# Side-chain replacements in a nanobody against a RidA family protein

The target was a bacterial RidA family protein.

Target sequence: MNSIQRYGTTRRWSDVVVHGGVAYFVEVPADAAATPEAQFSQIFQQVEATLQSVGSRLDRLLQVMVYLPYPQDLAEFNRQWDNWIPEGHAPSRACLHAALVNPAYRVELVITAAIIER

Starting nanobody, numbered sequentially along the chain: ELQLVESGGGLVQAGGSLTVSCAASGRIFDIYRIGWSRQAPGKERELVAVIFNDDLKLYADTVKGRFTISRDNAKNTLYLQMNSLKPEDTAMYYCAARESKLTAPEYWGQGTQVTVSG

Backbone model:
């Protein structure tokens, strides 16, 4: 558990970092031109895909920071979130309104998750 | 440099099937996240499907269950199998690639027109 593994590394960031049995990653919607509802649906699928790729799953989320630039999007985001998160396994979640660098993004997630020990 | 060339578009009857292909050159196919976007007349481009590394795939809700994305790394070719086509699927279909899941696509082909009549 001493090594740091990096995936999807560019000069400025990595898509995923793994260390000490924990995955650290960020998600933004794959289609920034989509409606807010579609961006939320997409970002949840993207989280699941990333979790699977590192040997984790949805009930192993640790902390999730939710950035929603527009206050009016909160109700729809929470509706989809509540249907998505396994009952009894909600992560430590912070939810903030903040401008994002790409103004077309209606959501950005910063995530830590526990990798499944085998 | 990465070059992307689409082919296989054409006219098809509603309910029919069509496969479009994207040939990639520059020997960087397996580094990029590659997918399909489309643009109908008068509308914004929208994501159709993307392959993340290995077998992780995302689809737009509007095509899920009808379209299948696949790749052949030996041929540096990406495919989109489109079944149960509807007139609403009429669009210019673009192959697009990105270096990171956290960015918009950086590389685009010229597109191949798909027209669904009926």
């Amino acid at each position: 558990m001493n090594s740091i593994q990096r995936y999807g590394t560019t000069r400025r960031w990595s898509d995923v970092v793994v260390h000490g049995g924990v995955a650290y990653f960020v998600e933004v919607p794959a289609d920034a031109a989509a409606t807010p509802e579609a961006q939320f649906s997409q970002i949840f699928q993207q989280v699941e895909a990333t979790l699977q790729s590192v040997g984790s799953r949805l009930d192993r989320l640790l902390q999730v920071m939710v950035y929603l630039p527009y206050p009016q999007d909160l109700a729809e985001f929470n509706r989809q979130w509540d249907n998505w998160i396994p009952e009894g396994h909600a992560p430590s979640r912070a939810c903030l309104h903040a401008a994002l660098v790409n103004p077309a993004y209606r959501v950005e997630l910063v995530i830590t998750a526990a990798i499944i020990e085998r | 440099e990465l070059q992307l060339v689409e082919s296989g578009g054409g006219l098809v009857q509603a309910g029919g099937s069509l496969t479009v292909s994207c040939a990639a050159s520059g020997r960087i196919f397996d580094i990029y996240r590659i997918g399909w976007s489309r643009q109908a007349p008068g509308k914004e481009r929208e994501l159709v499907a993307v392959i993340f590394n290995d077998d992780l795939k995302l689809y737009a809700d509007t095509v899920k269950g009808r379209f299948t994305i696949s790749r052949d790394n030996a041929k540096n070719t990406l495919y989109l199998q489109m079944n149960s086509l509807k007139p609403e699927d009429t669009a210019m279909y673009y192959c697009a690639a990105r270096e990171s899941k956290l960015t918009a696509p950086e590389y685009w082909g010229q597109g191949t027109q798909v027209t669904v009549s009926g």

All structures and binding outcomes described here were predicted by computer, and none was measured in an experiment.

Mutant 1. L58F+R98K, in CDR2 and CDR3 of the nanobody, was predicted to bind more weakly than the starting design, which served as the baseline. L58 had rested against the target's Q45, while R98 only grazed the target's A30. The mutant could not be placed reliably on the target, so its contacts were unknown, and neither replacement could be blamed alone.

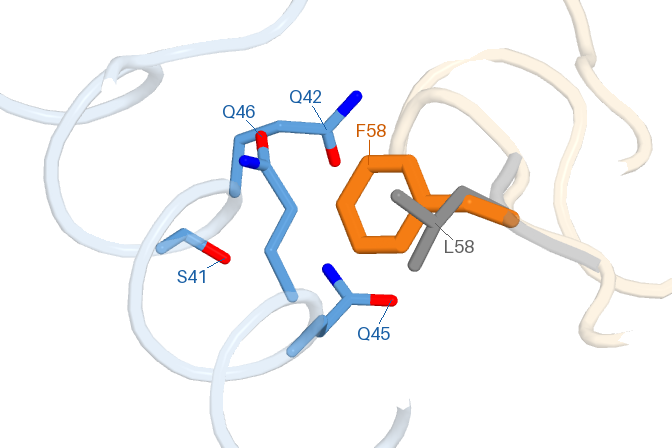
L58F laid onto the earlier design's pose, with the old side chain in gray, the new one in orange, and target residues S41, Q42, Q45 and Q46 in blue. Each close-up shows one of several predicted models, with close polar atoms joined by dashes; the text counts only contacts that most of the models share.

Mutant 2. S100T+L102F, both in CDR3, was expected to reduce affinity. In the baseline, S100 hydrogen-bonded to the target's W13 and D15, and L102 lay against the target's W13, V26 and E27. Both replacements added bulk near W13 and may have crowded it, but there was no dependable model of the complex to confirm this.

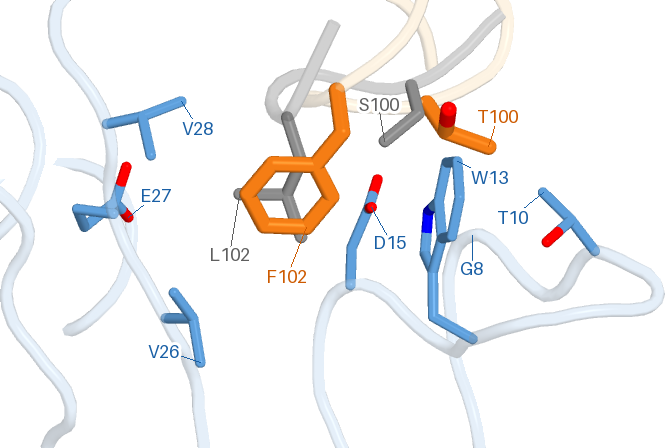
S100T+L102F among target residues including W13, D15, V26 and E27.

Mutant 3. L102W, on its own in CDR3, gave a predicted loss of affinity. It put a broad, rigid ring system where leucine had fitted against the target's W13, V26 and E27, and no clear binding arrangement emerged. Both side chains are hydrophobic, so size or shape was the likelier problem.

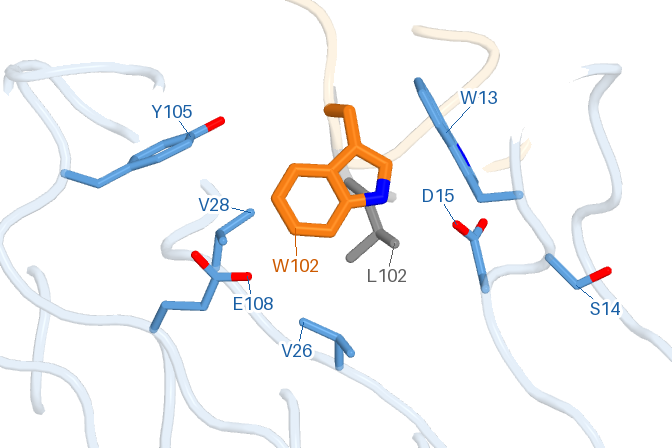
L102W with nearby target residues including W13, V26, V28 and Y105.

Mutant 4. D54N, in CDR2, was expected to enhance affinity and became the baseline. The aspartate had made no lasting contact, whereas the asparagine brushed A49, T50 and S53 on a target helix, and the nanobody shifted. Its R33 gained a hydrogen bond to the backbone of target A30, while its F52 and L56 settled against target A30 and Q46, respectively. In exchange, it lost the hydrogen bonds from S100 to target D15 and from K101 to target T50, along with the contact between L102 and target E27. A neutral amide is easier to shield from water than a charged carboxylate, which may have let CDR2 sit more comfortably by the helix.

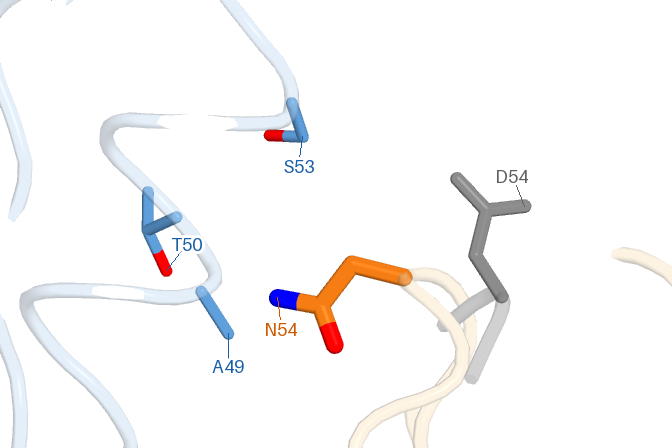
D54N beside target A49, T50 and S53, with the old binder laid onto the new pose.

Mutant 5. With T103S+A104L in CDR3, the nanobody was predicted to bind more tightly, and both replacements were carried forward. Position 103 only skimmed the target's W13 as either threonine or serine, and position 104 had no consistent partner before or after. The contacts did not explain the gain, and the two replacements were never tested separately.

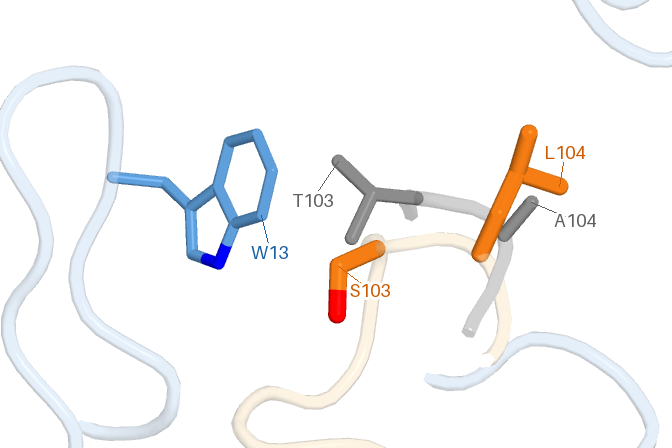
T103S+A104L with the target's W13.

Mutant 6. L56V+L58F, both in CDR2, was expected to be a much weaker binder. The two leucines had covered the target helix together, L56 meeting Q45, Q46 and A49, and L58 meeting Q42, Q45 and Q46. Shortening one while enlarging the other plausibly spoiled that fit, though the mutant's position on the target was too uncertain to tell.

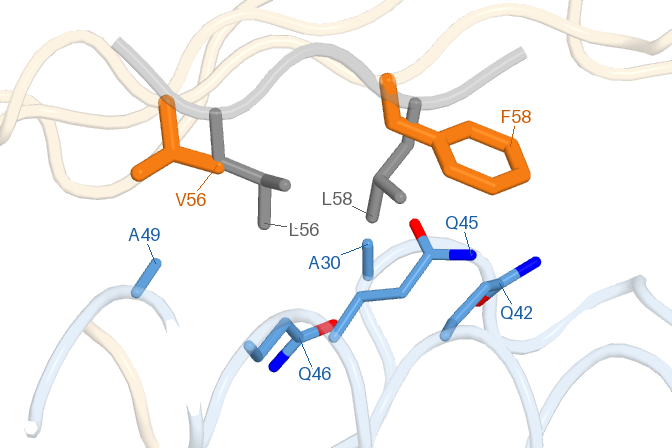
L56V+L58F with target residues A30, Q42, Q45, Q46 and A49.

Mutant 7. S100G, in CDR3, brought a large predicted loss of affinity. Serine had pressed against the target's W13, which glycine hardly reached. The nanobody also moved, and the backbone of its K101 lost a hydrogen bond to the target's D15. Glycine makes a chain more flexible as well as removing a side chain, so it may have loosened the stretch of loop that positioned K101.

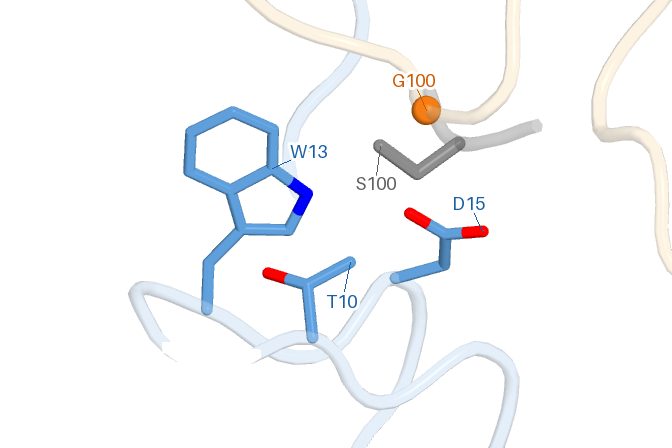
S100G with target residues T10, W13 and D15.

Mutant 8. K57I, in CDR2, was predicted to bind more weakly. Neither lysine nor isoleucine held a persistent contact with the target, but the neighboring L58 lost its packing against the target's Q42. The effect therefore seemed indirect, perhaps because a β-branched residue altered how this part of CDR2 presented its leucines.

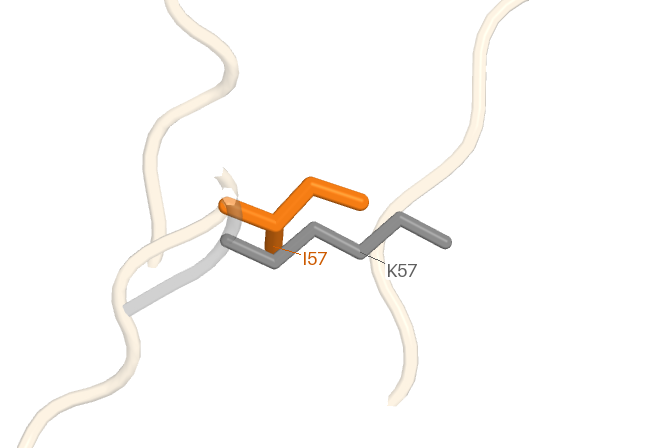
K57I, with no target residue close enough to be drawn.

Mutant 9. K101Y, in CDR3, was expected to reduce affinity sharply. The lysine had formed a salt bridge with the target's E27, hydrogen-bonded to the target backbone at D15 and V26, and packed against all three residues. Its own backbone had also hydrogen-bonded to D15. The mutant yielded no trustworthy complex, probably because a neutral aromatic ring could not stand in for a slender, positively charged side chain at this acidic site.

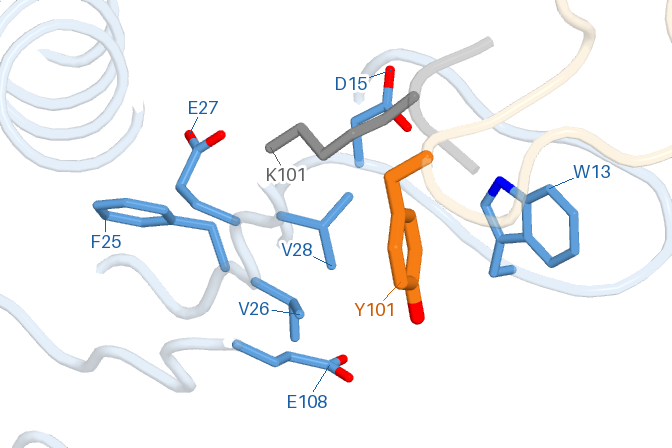
K101Y among target residues including D15, F25, V26 and E27.

Mutant 10. The CDR3 replacement S100F produced what was expected to be a far weaker binder. Serine had sat against the target's W13, and with phenylalanine the nanobody found no well-defined placement. Aromatic rings can stack on tryptophan, but only when they have room and a suitable angle. Taken with the glycine result, this suggested that position 100 needed a side chain, but a small one.

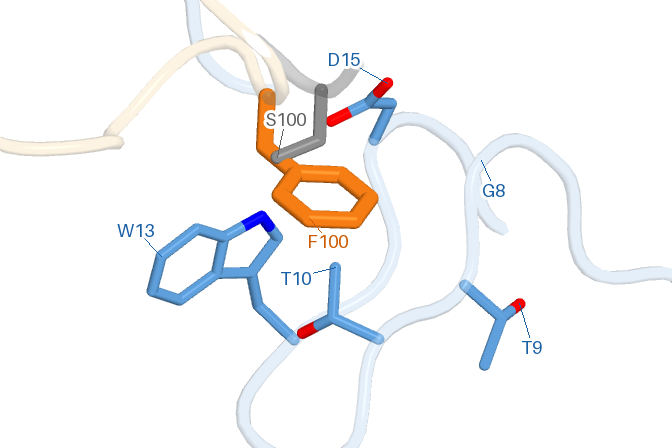
S100F with target residues G8, T9, T10, W13 and D15.

Mutant 11. L102H, in CDR3, was predicted to bind much more weakly. In this baseline, the leucine nestled against the target's W13 and V28, but the histidine's contacts could not be established. A polar ring was probably a poor match for those nonpolar neighbors. Since tryptophan had also fared worse here, the site appeared to favor both the shape and the oily character of leucine.

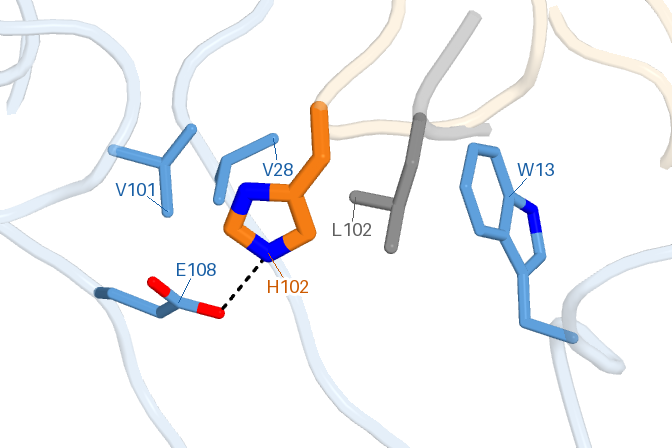
L102H with target residues W13, V28, V101 and E108.

Mutant 12. For L58N, in CDR2, the outcome was a large predicted loss of affinity. The leucine had lain across the target's Q42, Q45 and Q46, and the mutant's binding geometry remained unresolved. Glutamines have polar tips, but their methylene groups offer a surface for hydrophobic packing. Asparagine may have given up that packing without being placed to form hydrogen bonds in return.

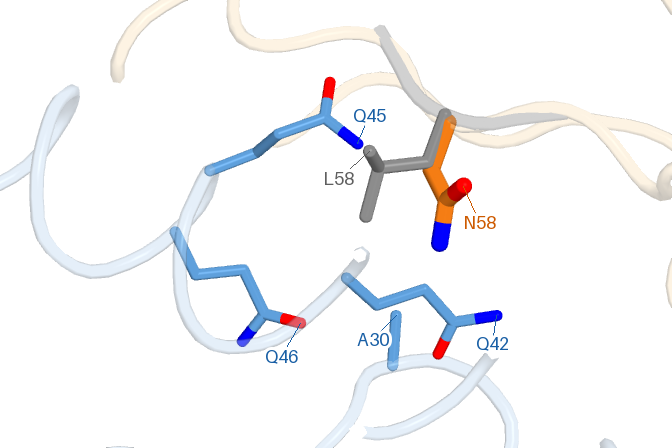
L58N laid onto the earlier design's pose, with target residues A30, Q42, Q45 and Q46.

Mutant 13. P105T, in CDR3, was expected to be a stronger binder and became the baseline. Neither proline nor threonine engaged the target in any sustained way, so direct contacts offered no explanation. Proline restricts the backbone, and releasing that constraint may have helped the rest of the loop settle.

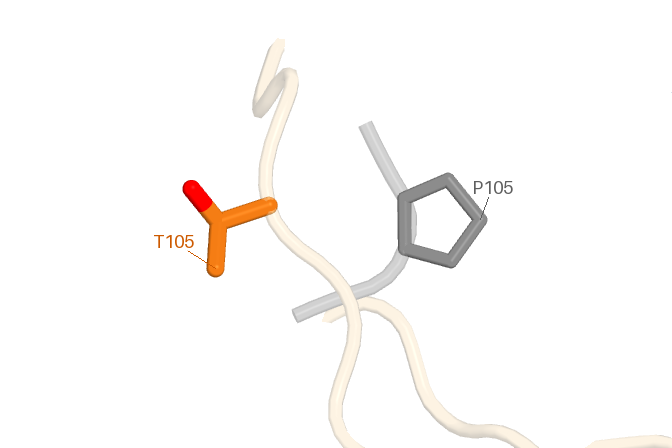
P105T, with the old binder laid onto the new pose and no target residue near enough to be drawn.

Mutant 14. F52L, in CDR2, was expected to reduce affinity. Phenylalanine had spanned the target's A30 and Q46, whereas leucine reached only Q46. Elsewhere, the nanobody lost the packing of N54 against target A49, the hydrogen bond from S100 to target W13, and the one from the K101 backbone to target D15. The larger ring may thus have helped to seat both CDR2 and CDR3.

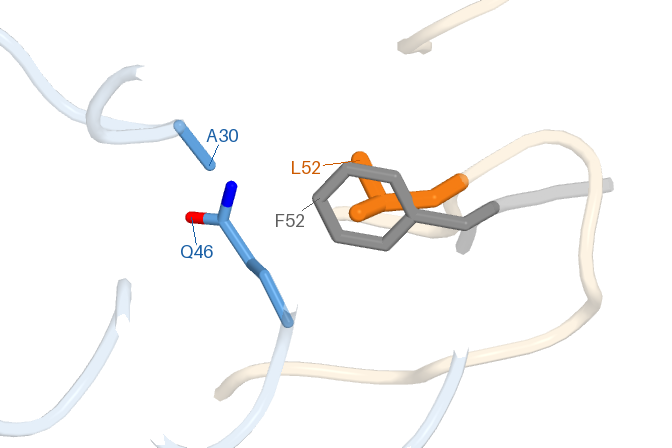
F52L with target residues A30 and Q46.

Mutant 15. K101Y+L102Y, at adjacent CDR3 positions, was predicted to bind far more weakly. It removed the lysine that paired with the target's E27 and the leucine that fitted against the target's W13, V26 and V28, and no convincing bound structure resulted. K101Y alone had caused a large predicted loss in an earlier baseline, so this mutant said little about tyrosine at 102.

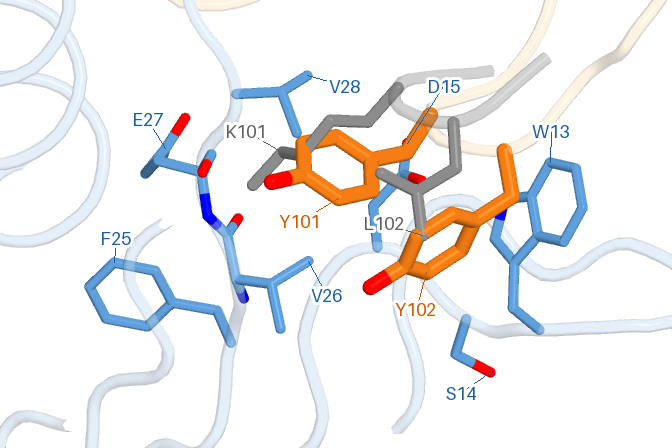
K101Y+L102Y laid onto the earlier design's pose, with target residues including W13, D15, V26, E27 and V28.

Mutant 16. L56Y, in CDR2, led to a large predicted loss of affinity. Tyrosine kept the leucine's contacts with the target's Q45 and A49 and added a hydrogen bond to Q45, but it no longer packed against Q46. The nanobody's N54 also lost its packing against target A49, as did L58 against target Q45. The new hydrogen bond apparently could not make up for a poorer fit along the helix.

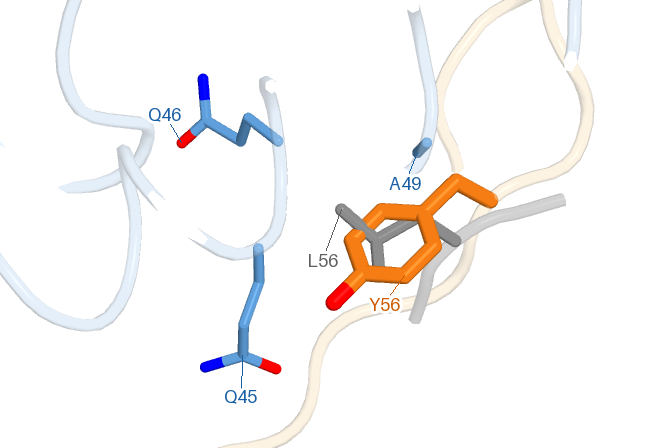
L56Y with target residues Q45, Q46 and A49.

The best design overall was mutant 13, which carried D54N+T103S+A104L+P105T. It was expected to be a much stronger binder than the starting nanobody, although its interface was modeled with only moderate confidence.

Final sequence: ELQLVESGGGLVQAGGSLTVSCAASGRIFDIYRIGWSRQAPGKERELVAVIFNNDLKLYADTVKGRFTISRDNAKNTLYLQMNSLKPEDTAMYYCAARESKLSLTEYWGQGTQVTVSG

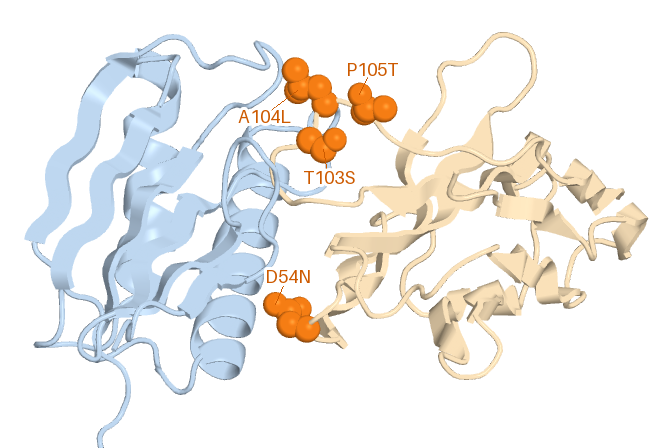
The whole final complex, with the target in pale blue, the nanobody in pale orange, and the side chains that differ from the start as orange spheres.

The predictions favored a binder that held two parts of this target. On the patch formed by target W13, D15 and V26 to V28, CDR3 did best with a small serine at 100 to hydrogen-bond to W13, a lysine at 101 to pair with E27 and bond to the target backbone, and a leucine at 102 to fit the nonpolar surface. Along the target helix from Q42 to A49, CDR2 did best with leucines at 56 and 58 and a neutral asparagine rather than aspartate at 54. The nanobody's F52 bridged that helix and target A30, while its R33 and framework L47 met target A30 and D31, respectively.

The predictions disfavored aromatic rings at nanobody positions 56 and 100 to 102, glycine at 100, asparagine at 58, isoleucine at 57, and trading the ring at 52 for leucine. They favored keeping the main contact residues and making changes around them, since every predicted gain came from positions that had previously touched the target lightly or had no stable contact with it.